Reshaping a minibinder against dipicolinate synthase subunit B

A phenylalanine is the most distinctive residue of this site on dipicolinate synthase subunit B from Bacillota. It shares a mostly helical surface with leucine, isoleucine, threonines and several charged side chains. Every structure and outcome here is a model's prediction, and none comes from an experiment.

The target sequence, possibly a single domain of the protein: MKNKHILFGICGSFCNHQAILKQLKKLCMDNDVQVIVSENVYTCDTRFFKHDEFLKTLETISTHKVWHTIIEAEAIGPSNQQDIMVIAPMSATVAAKLANGIYDHPITLAAKAMLRNGKNIVFGIATNDGLGISGVNIMKLLSFKQFYAIPFRQDAPFQKERSVVAKWELLEESLDQALINKQLQPLLLGSKQ

The starting minibinder, 63 residues long: GEEIILSNFSVFVAESEEDGEEIYLAFARYNGKVYDFEFPAADGLSKDEIFEEVKEAIRELNQ

In silico complex, binder last:
């Protein structure tokens, strides 16, 4: 895809961030990408994750300041500047909120604005309970017009039997298909390997 | 060589997808292009040393 305005939402699945940065860089080569992040990504530090270094990396790649506020998300609707949204990774919490029409978070409010403007949303799930209670919300999202998934698989079927993760390398192709109202197939992949 | 002036530079700690080892991911913008580099954390490079390595690598890529 080329010359699109992409809204890129990032939730706090910290082990996926290397793969997400690779995909973000690839998209930014030919497109205008605005990043919006969850509260955890904006404020949380761990032993191996420093939020300000990650935010600086996102801004280096995209050339835009990272959005994280309700006020920034509220501007998306009236401006109608975005062609498509991707949420990668999407947390179980954001999936639950979107599946149930709850738009009280910057990423979920941004998604509502995109839906109201008639734009499609691609999501990459990453959660340890994707074949558990979160699976209901994932399947509900797949039943909605305008939602498309990045194909996903069990990442650790013997250690974390309910865990699923999107194949991040398929992110751009998922966006290409969603722009023509199609779900990239096959959606359900074999185990990682 | 000539001094490379980066418009942006960042270093982020991550786990390698291949072996799970700790790596530094460095991103730099130079002349409108984004470059990325990986450094094993075991090499013990500081952020300043990574910055100089990145500038040299970009110089070589633009010869």
């Amino acid at each position: 895809m080329k010359n699109k305005h992409i809204l890129f939402g990032i939730c706090g699945s910290f082990c996926n961030h290397q793969a997400i940065l690779k995909q973000l860089k690839k998209l930014c080569m030919d497109n205008d990408v605005q990043v919006i992040v969850s509260e955890n990504v904006y404020t949380c530090d761990t032993r191996f994750f420093k939020h300000d270094e990650f935010l600086k990396t996102l801004e280096t790649i995209s050339t835009h300041k990272v959005w994280h506020t309700i006020i920034e998300a509220e501007a998306i609707g009236p401006s109608n500047q975005q062609d498509i949204m991707v949420i990668a990774p999407m947390s179980a919490t954001v999936a639950a909120k979107l599946a149930n029409g709850i738009y009280d978070h910057p990423i979920t409010l941004a998604a509502k604005a995109m839906l109201r403007n008639g734009k499609n949303i691609v999501f990459g799930i990453a959660t340890n309970d994707g074949l558990g209670i979160s699976g209901v919300n994932i399947m509900k999202l797949l039943s909605f017009k305008q939602f498309y998934a990045i194909p996903f698989r069990q990442d650790a079927p013997f250690q974390k039997e309910r865990s699923v993760v999107a194949k991040w390398e398929l992110l751009e192709e998922s966006l290409d298909q969603a722009l023509i109202n199609k779900q990239l197939q096959p959606l359900l992949l074999g185990s990682k390997q | 060589g000539e001094e490379i002036i980066l418009s942006n530079f960042s270093v982020f700690v991550a786990e390698s997808e291949e072996d799970g080892e700790e790596i530094y991911l460095a991103f730099a913008r130079y002349n409108g292009k984004v470059y990325d580099f990986e450094f094993p954390a075991a090499d013990g490079l500081s952020k300043d040393e990574i910055f100089e390595e990145v500038k040299e690598a970009i110089r070589e890529l633009n010869q």

Each mutant carries one change to the binder and is compared with the parent sequence, meaning the best design so far. At the outset the model cannot place the binder on the target with confidence.

The first mutant, Phe12→Arg, replaces an aromatic ring on the binder's first strand with a positive charge. With no settled pose, Phe12 has no known partners. The change is predicted to render the binder less potent at binding the target. The mutant is also unplaced, so contacts cannot explain the loss.

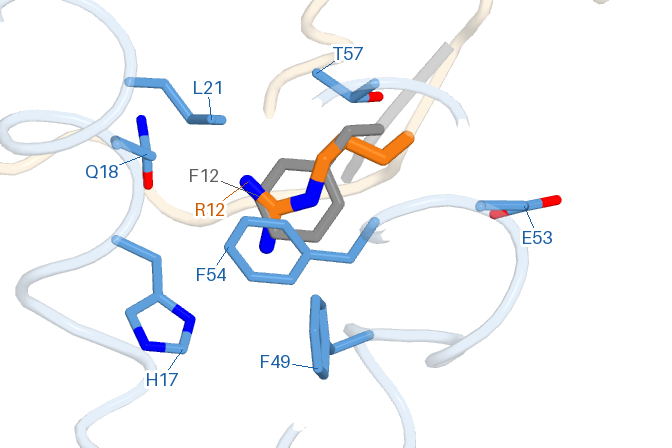
Phe12→Arg with target Leu21, Phe54 and Thr57, showing the old side chain in gray, the new one in orange and the target's residues in blue. Here and below, any dashes link polar atoms that lie close in one sampled model; the discussion ignores those that don't recur across predictions.

Lys47→Arg keeps a positive charge in the binder's helix, where the lysine has no assignable contacts. The mutant's affinity is estimated to be lower than that of the parent sequence. No reliable pose emerges to say why, but the two basic side chains are apparently not interchangeable here.

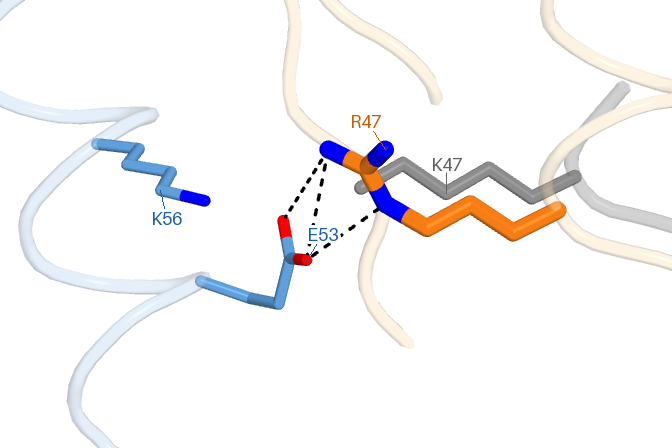
Lys47→Arg with target Glu53 and Lys56.

Ile23→Val shortens a second-strand side chain that has no established partner. Once it is introduced, the modelled interaction persists essentially unaltered. The binding mode is still uncertain, and the missing carbon seems to matter little.

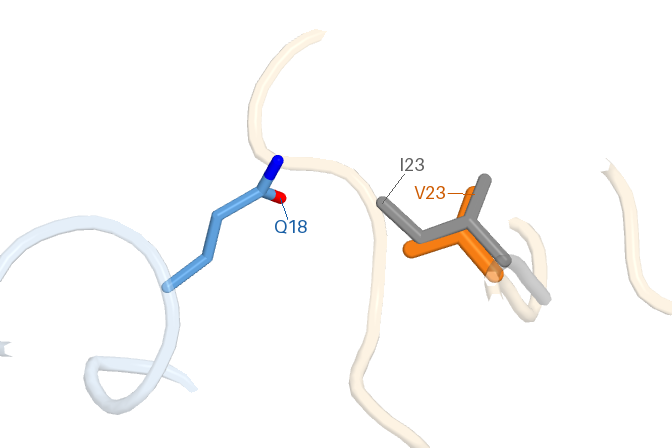
Ile23→Val with target Gln18.

Asp36→Glu lengthens an acid on the third strand, likewise without known contacts. Next to the parent sequence, this mutant is predicted to bind about equally well. Glu36 grazes target Gln18, Lys22 and Lys25. An acid suits a pair of lysines, but such light contact probably adds little, and Asp36 stays.

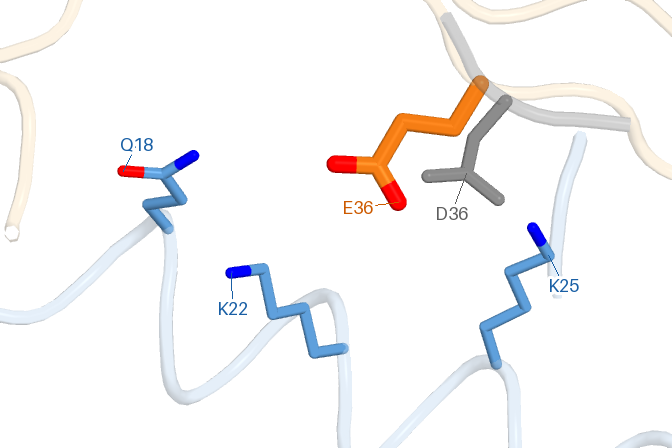
Asp36→Glu with target Gln18, Lys22 and Lys25.

Phe12→Trp puts a larger ring in place of the still unlocated phenylalanine. With it in place, the binder appears in the model to underperform the parent sequence. Again there is no dependable pose to interpret, though aromatic character alone is evidently not enough.

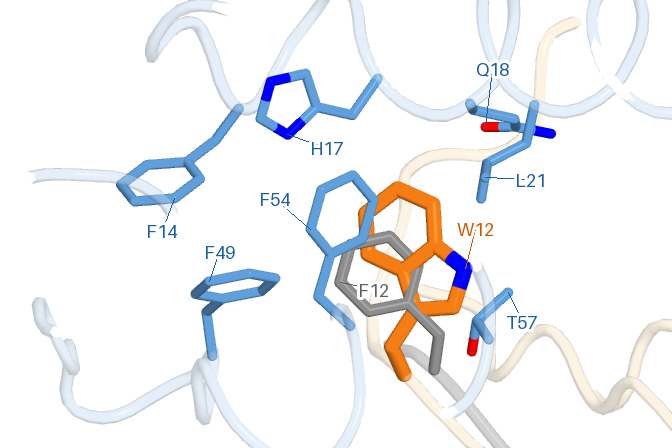
Phe12→Trp with target His17, Leu21, Phe49 and Phe54.

Glu22→Pro removes a charge and constrains the backbone of the second strand, at a residue with no defined target contact. In the prediction, the change seems to do next to nothing. Proline often disrupts strands, but an unplaced mutant gives no clue to why it is tolerated.

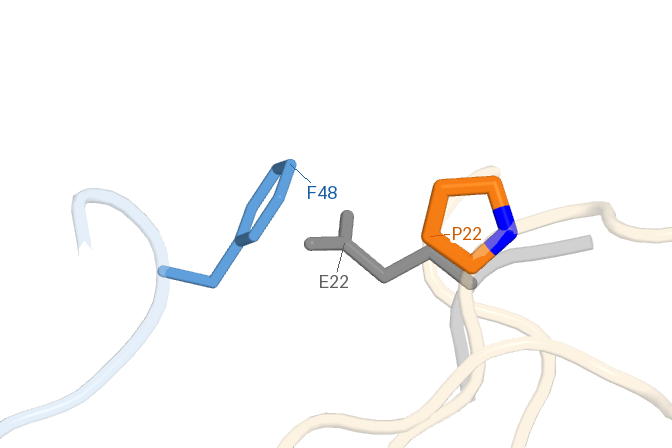
Glu22→Pro with target Phe48.

Asn8→Arg swaps a short amide on the first strand, with no known partner, for a long basic side chain. It is predicted to render the binder far more potent at binding the target. The complex now has a confident pose, in which Arg8 lies against target Thr60 and Thr63 and hydrogen-bonds to the backbone of Thr63. Arginine's reach probably lets it anchor the binder where a target helix gives way to a loop, a place where backbone carbonyls are often free. This mutant becomes the parent sequence.

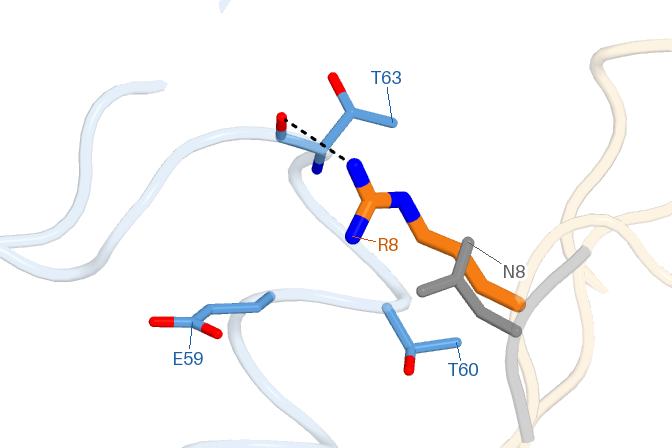
Asn8→Arg with target Glu59, Thr60 and Thr63.

Ala28→Leu enlarges a second-strand residue that only brushes target Thr60. The mutant's affinity is estimated to be far lower than that of the parent sequence. Leu28 finds no stable partner, and binder Arg8 loses its hold on target Thr60 and Thr63. New hydrogen bonds, from binder Phe9 to target Lys56 and from binder Glu17 to target Gln18 and Ala19, do not compensate. The added bulk likely shifts the binder off its anchor.

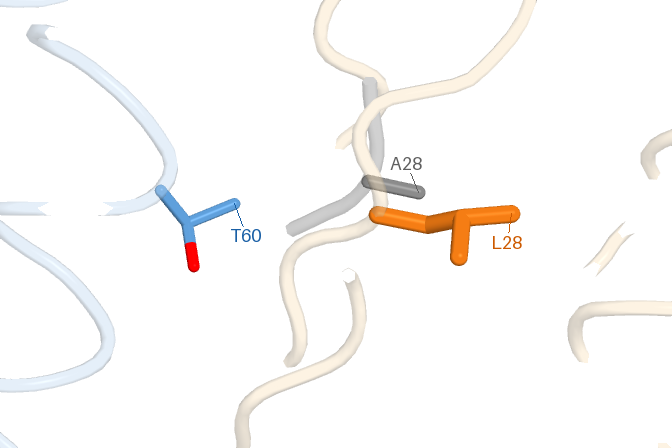
Ala28→Leu with target Thr60.

Glu17→Arg reverses the charge of a binder loop residue that rests against target Gln18. Once it is introduced, the predicted interaction holds at about the same strength. Arg17 just reaches target Cys15. Elsewhere, binder Phe27 meets target Lys25 and binder Glu38 forms a salt bridge with target Lys22, while binder Val34 leaves target Ile61. These gains and losses may cancel, and the change is not kept.

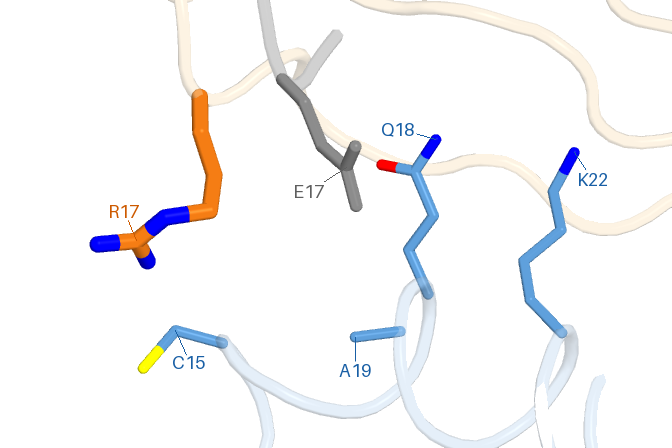
Glu17→Arg with target Cys15, Gln18 and Lys22.

Ser10→Arg alters a small first-strand residue that fits against target Lys56 and Thr57 and hydrogen-bonds to the latter. Next to the parent sequence, the mutant is expected to bind far worse. The model can no longer place it reliably. A long side chain probably cannot fit where the strand runs so close to the target helix, and the serine's hydrogen bond goes too.

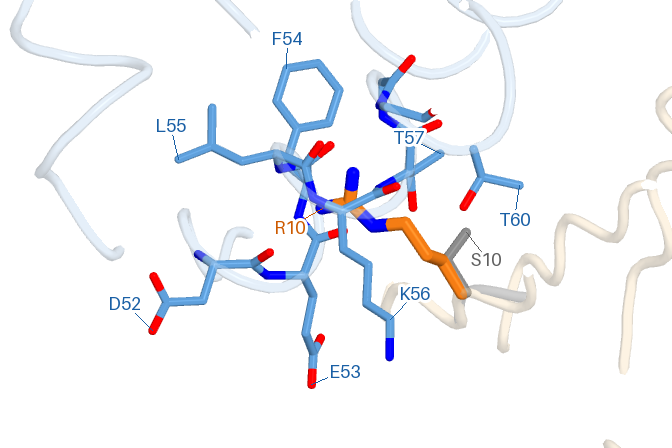
Ser10→Arg laid onto the parent sequence's pose, with target Lys56, Thr57 and Thr60.

Phe12→Tyr adds a hydroxyl to a ring that, in the current pose, contacts target Leu21, Glu53, Phe54 and Thr57. With tyrosine in place, the binder appears to match the parent sequence in predicted affinity. Tyr12 sits against target Leu21, Phe49 and Phe54, and binder Glu22 picks up target Phe48. This largely nonpolar patch seems to suit a six-membered ring, which would fit the poorer results for charged arginine and bulkier tryptophan, although those were tried before there was a settled pose. Phe12 stays.

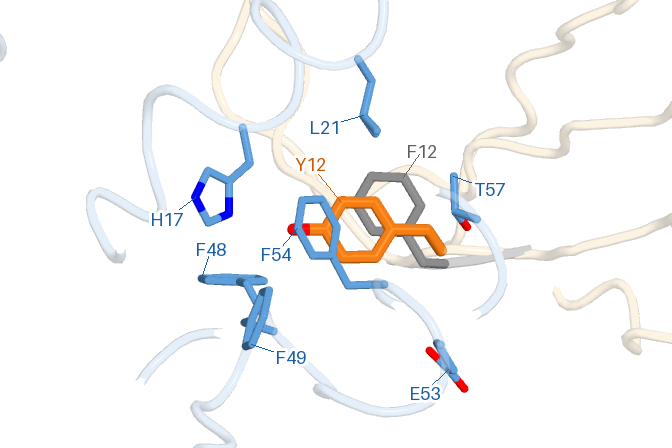
Phe12→Tyr with target Leu21, Phe49 and Phe54.

Leu25→Thr puts a small polar residue on the second strand, where leucine leans on target Gln18. The change seems to do little to computed binding. Thr25 hydrogen-bonds to the same glutamine, binder Glu22 touches target Phe48, and binder Asp36 and Glu38 form salt bridges with target Lys22. Glutamine can apparently be met by either packing or hydrogen bonding, and the extra ion pairs bring no net gain. Leu25 is retained.

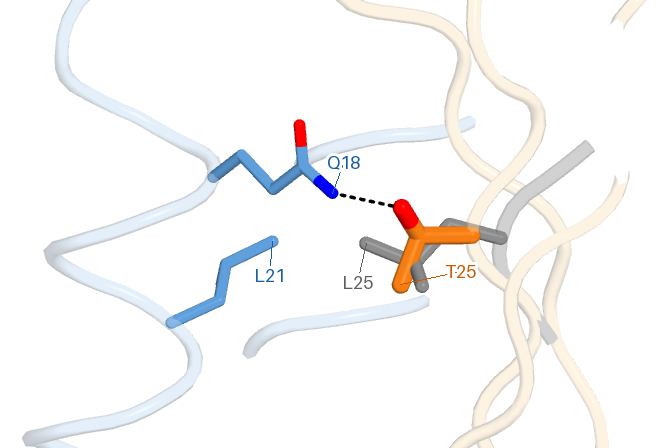
Leu25→Thr with target Gln18 and Leu21.

Ser10→Phe offers a nonpolar ring in place of the serine that touches target Lys56 and bonds to Thr57. It is predicted to render the binder far less potent, and the pose becomes uncertain again. Since a charged and a nonpolar replacement fare alike, the likely cause is what they share: much greater size and no hydroxyl. These mutants cannot separate the two effects.

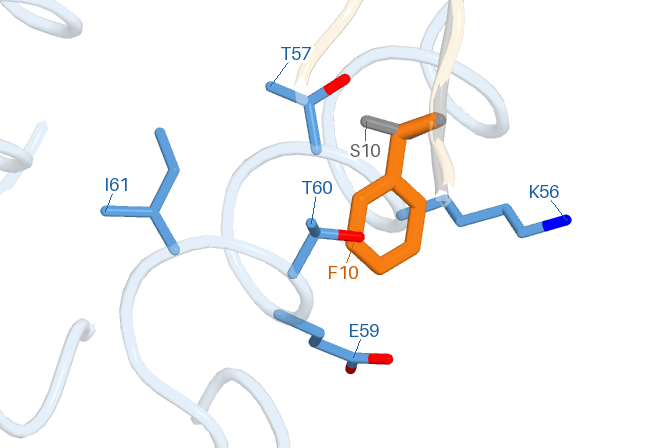
Ser10→Phe laid onto the parent sequence's pose, with target Lys56, Thr57 and Thr60.

Arg29→Gln shortens and neutralizes a second-strand residue that hydrogen-bonds to the backbone of target Thr60 and Ile61 and lies along Thr63. The mutant's affinity is estimated to be lower than that of the parent sequence. Gln29 keeps only a faint contact with target Thr63, and a new contact between binder Phe12 and target His17 does not make up the difference. Glutamine probably lacks the reach and charge to engage the carbonyls at the helix end.

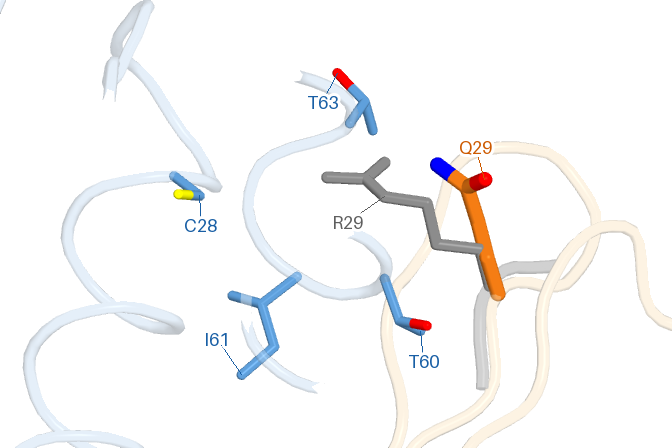
Arg29→Gln with target Thr60, Ile61 and Thr63.

Glu17→Lys tries another positive charge at the loop position beside target Gln18. Once it is introduced, the modelled interaction stays much as it was. Lys17 hydrogen-bonds to target Asn16, and binder Phe12 gains target His17. With glutamate, arginine and lysine all comparable, this position looks peripheral, and Glu17 remains.

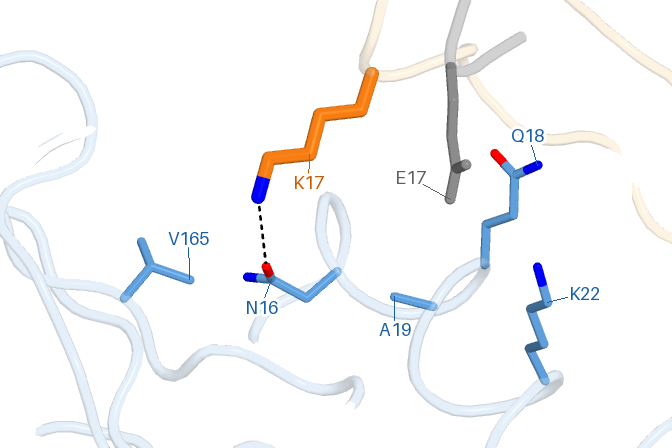
Glu17→Lys with target Asn16, Gln18 and Lys22.

Val34→Leu extends a third-strand side chain that packs against target Lys25 and Ile61. Next to the parent sequence, the mutant is predicted to bind better. Leu34 keeps the same partners, and its extra length may fit more snugly between the isoleucine and the lysine's carbon chain. Other contacts move as well: binder Ala14 and the Glu15 backbone engage target Gln18, while binder Glu15, Leu25 and Phe27 lose their packing with target Phe48, Gln18 and Leu21, respectively. The gain may therefore be partly a reseating of the whole binder. This mutant is the new parent sequence.

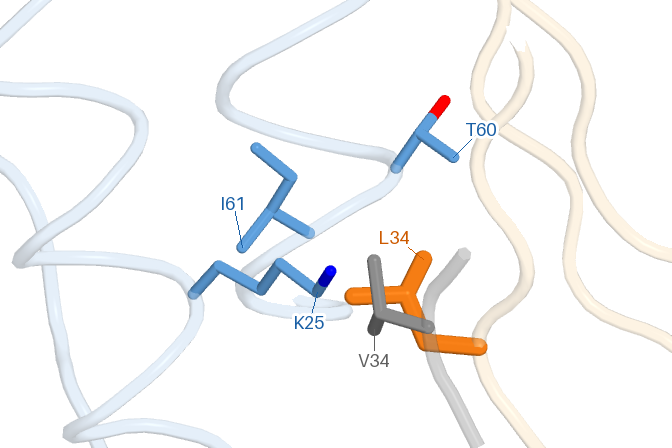
Val34→Leu with target Lys25, Thr60 and Ile61.

Ala14→Gly removes a first-strand methyl group that presses on target Gln18. With glycine in place, the binder appears in the model to outbind the parent sequence. Gly14 itself hardly meets the glutamine, but binder Phe12 and Leu25 now pack against it, and the backbone of binder Val11 hydrogen-bonds to target Glu53. Losing the methyl plausibly lets the sheet settle closer. The change is kept.

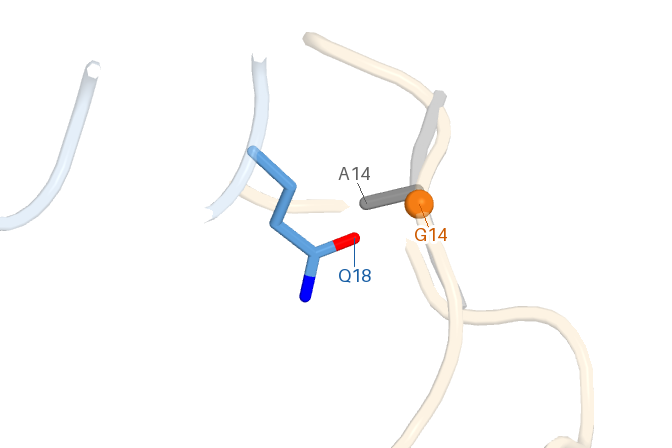
Ala14→Gly with target Gln18.

The best design overall is Asn8→Arg/Val34→Leu/Ala14→Gly, which has a confidently modelled interface and is predicted to bind far better than the start.

Its sequence: GEEIILSRFSVFVGESEEDGEEIYLAFARYNGKLYDFEFPAADGLSKDEIFEEVKEAIRELNQ

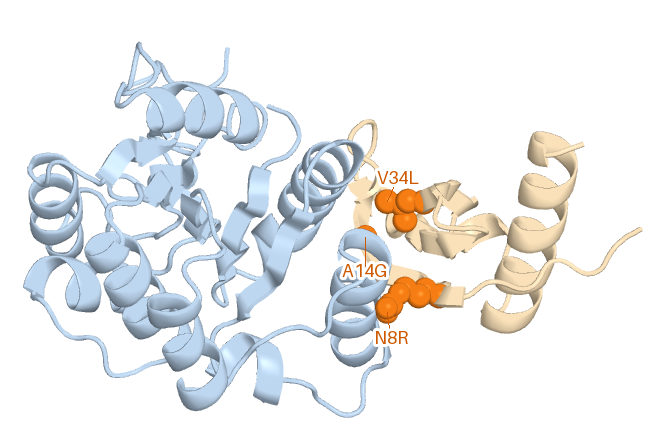
The whole final complex, with the target in pale blue, the binder in pale orange and the side chains that differ from the start as orange spheres.

For this target, the predictions favor a sheet laid across the helices and anchored near target Thr60, Ile61 and Thr63. Binder positions 8 and 29 supply that anchor with arginines, long enough to hydrogen-bond to the target's backbone. The shorter amides, asparagine and glutamine, do less well there.

The favored nonpolar contacts are phenylalanine, or tyrosine, at binder position 12 against target Leu21 and Phe54, and leucine at 34 against target Lys25, Thr60 and Ile61. Binder Phe27 also covers target Thr57, Thr60 and Ile61, though no mutant tests it. Where the partners come close, small residues are preferred: serine at 10 for the hydrogen bond to target Thr57, glycine at 14 beside target Gln18, and alanine at 28. The backbones of binder Val11 and Glu15 add hydrogen bonds to target Glu53 and Gln18.

Among the charges, binder Asp36 pairs with target Lys25, and binder Lys47 with target Glu53, despite the like charge of target Lys56 nearby. Binder positions 17 and 25 look tolerant. The predictions argue most strongly against bulk at binder positions 10 and 28, and also against glutamine at 29. On the weaker evidence of unplaced mutants, they disfavor arginine or tryptophan at 12 and arginine at 47.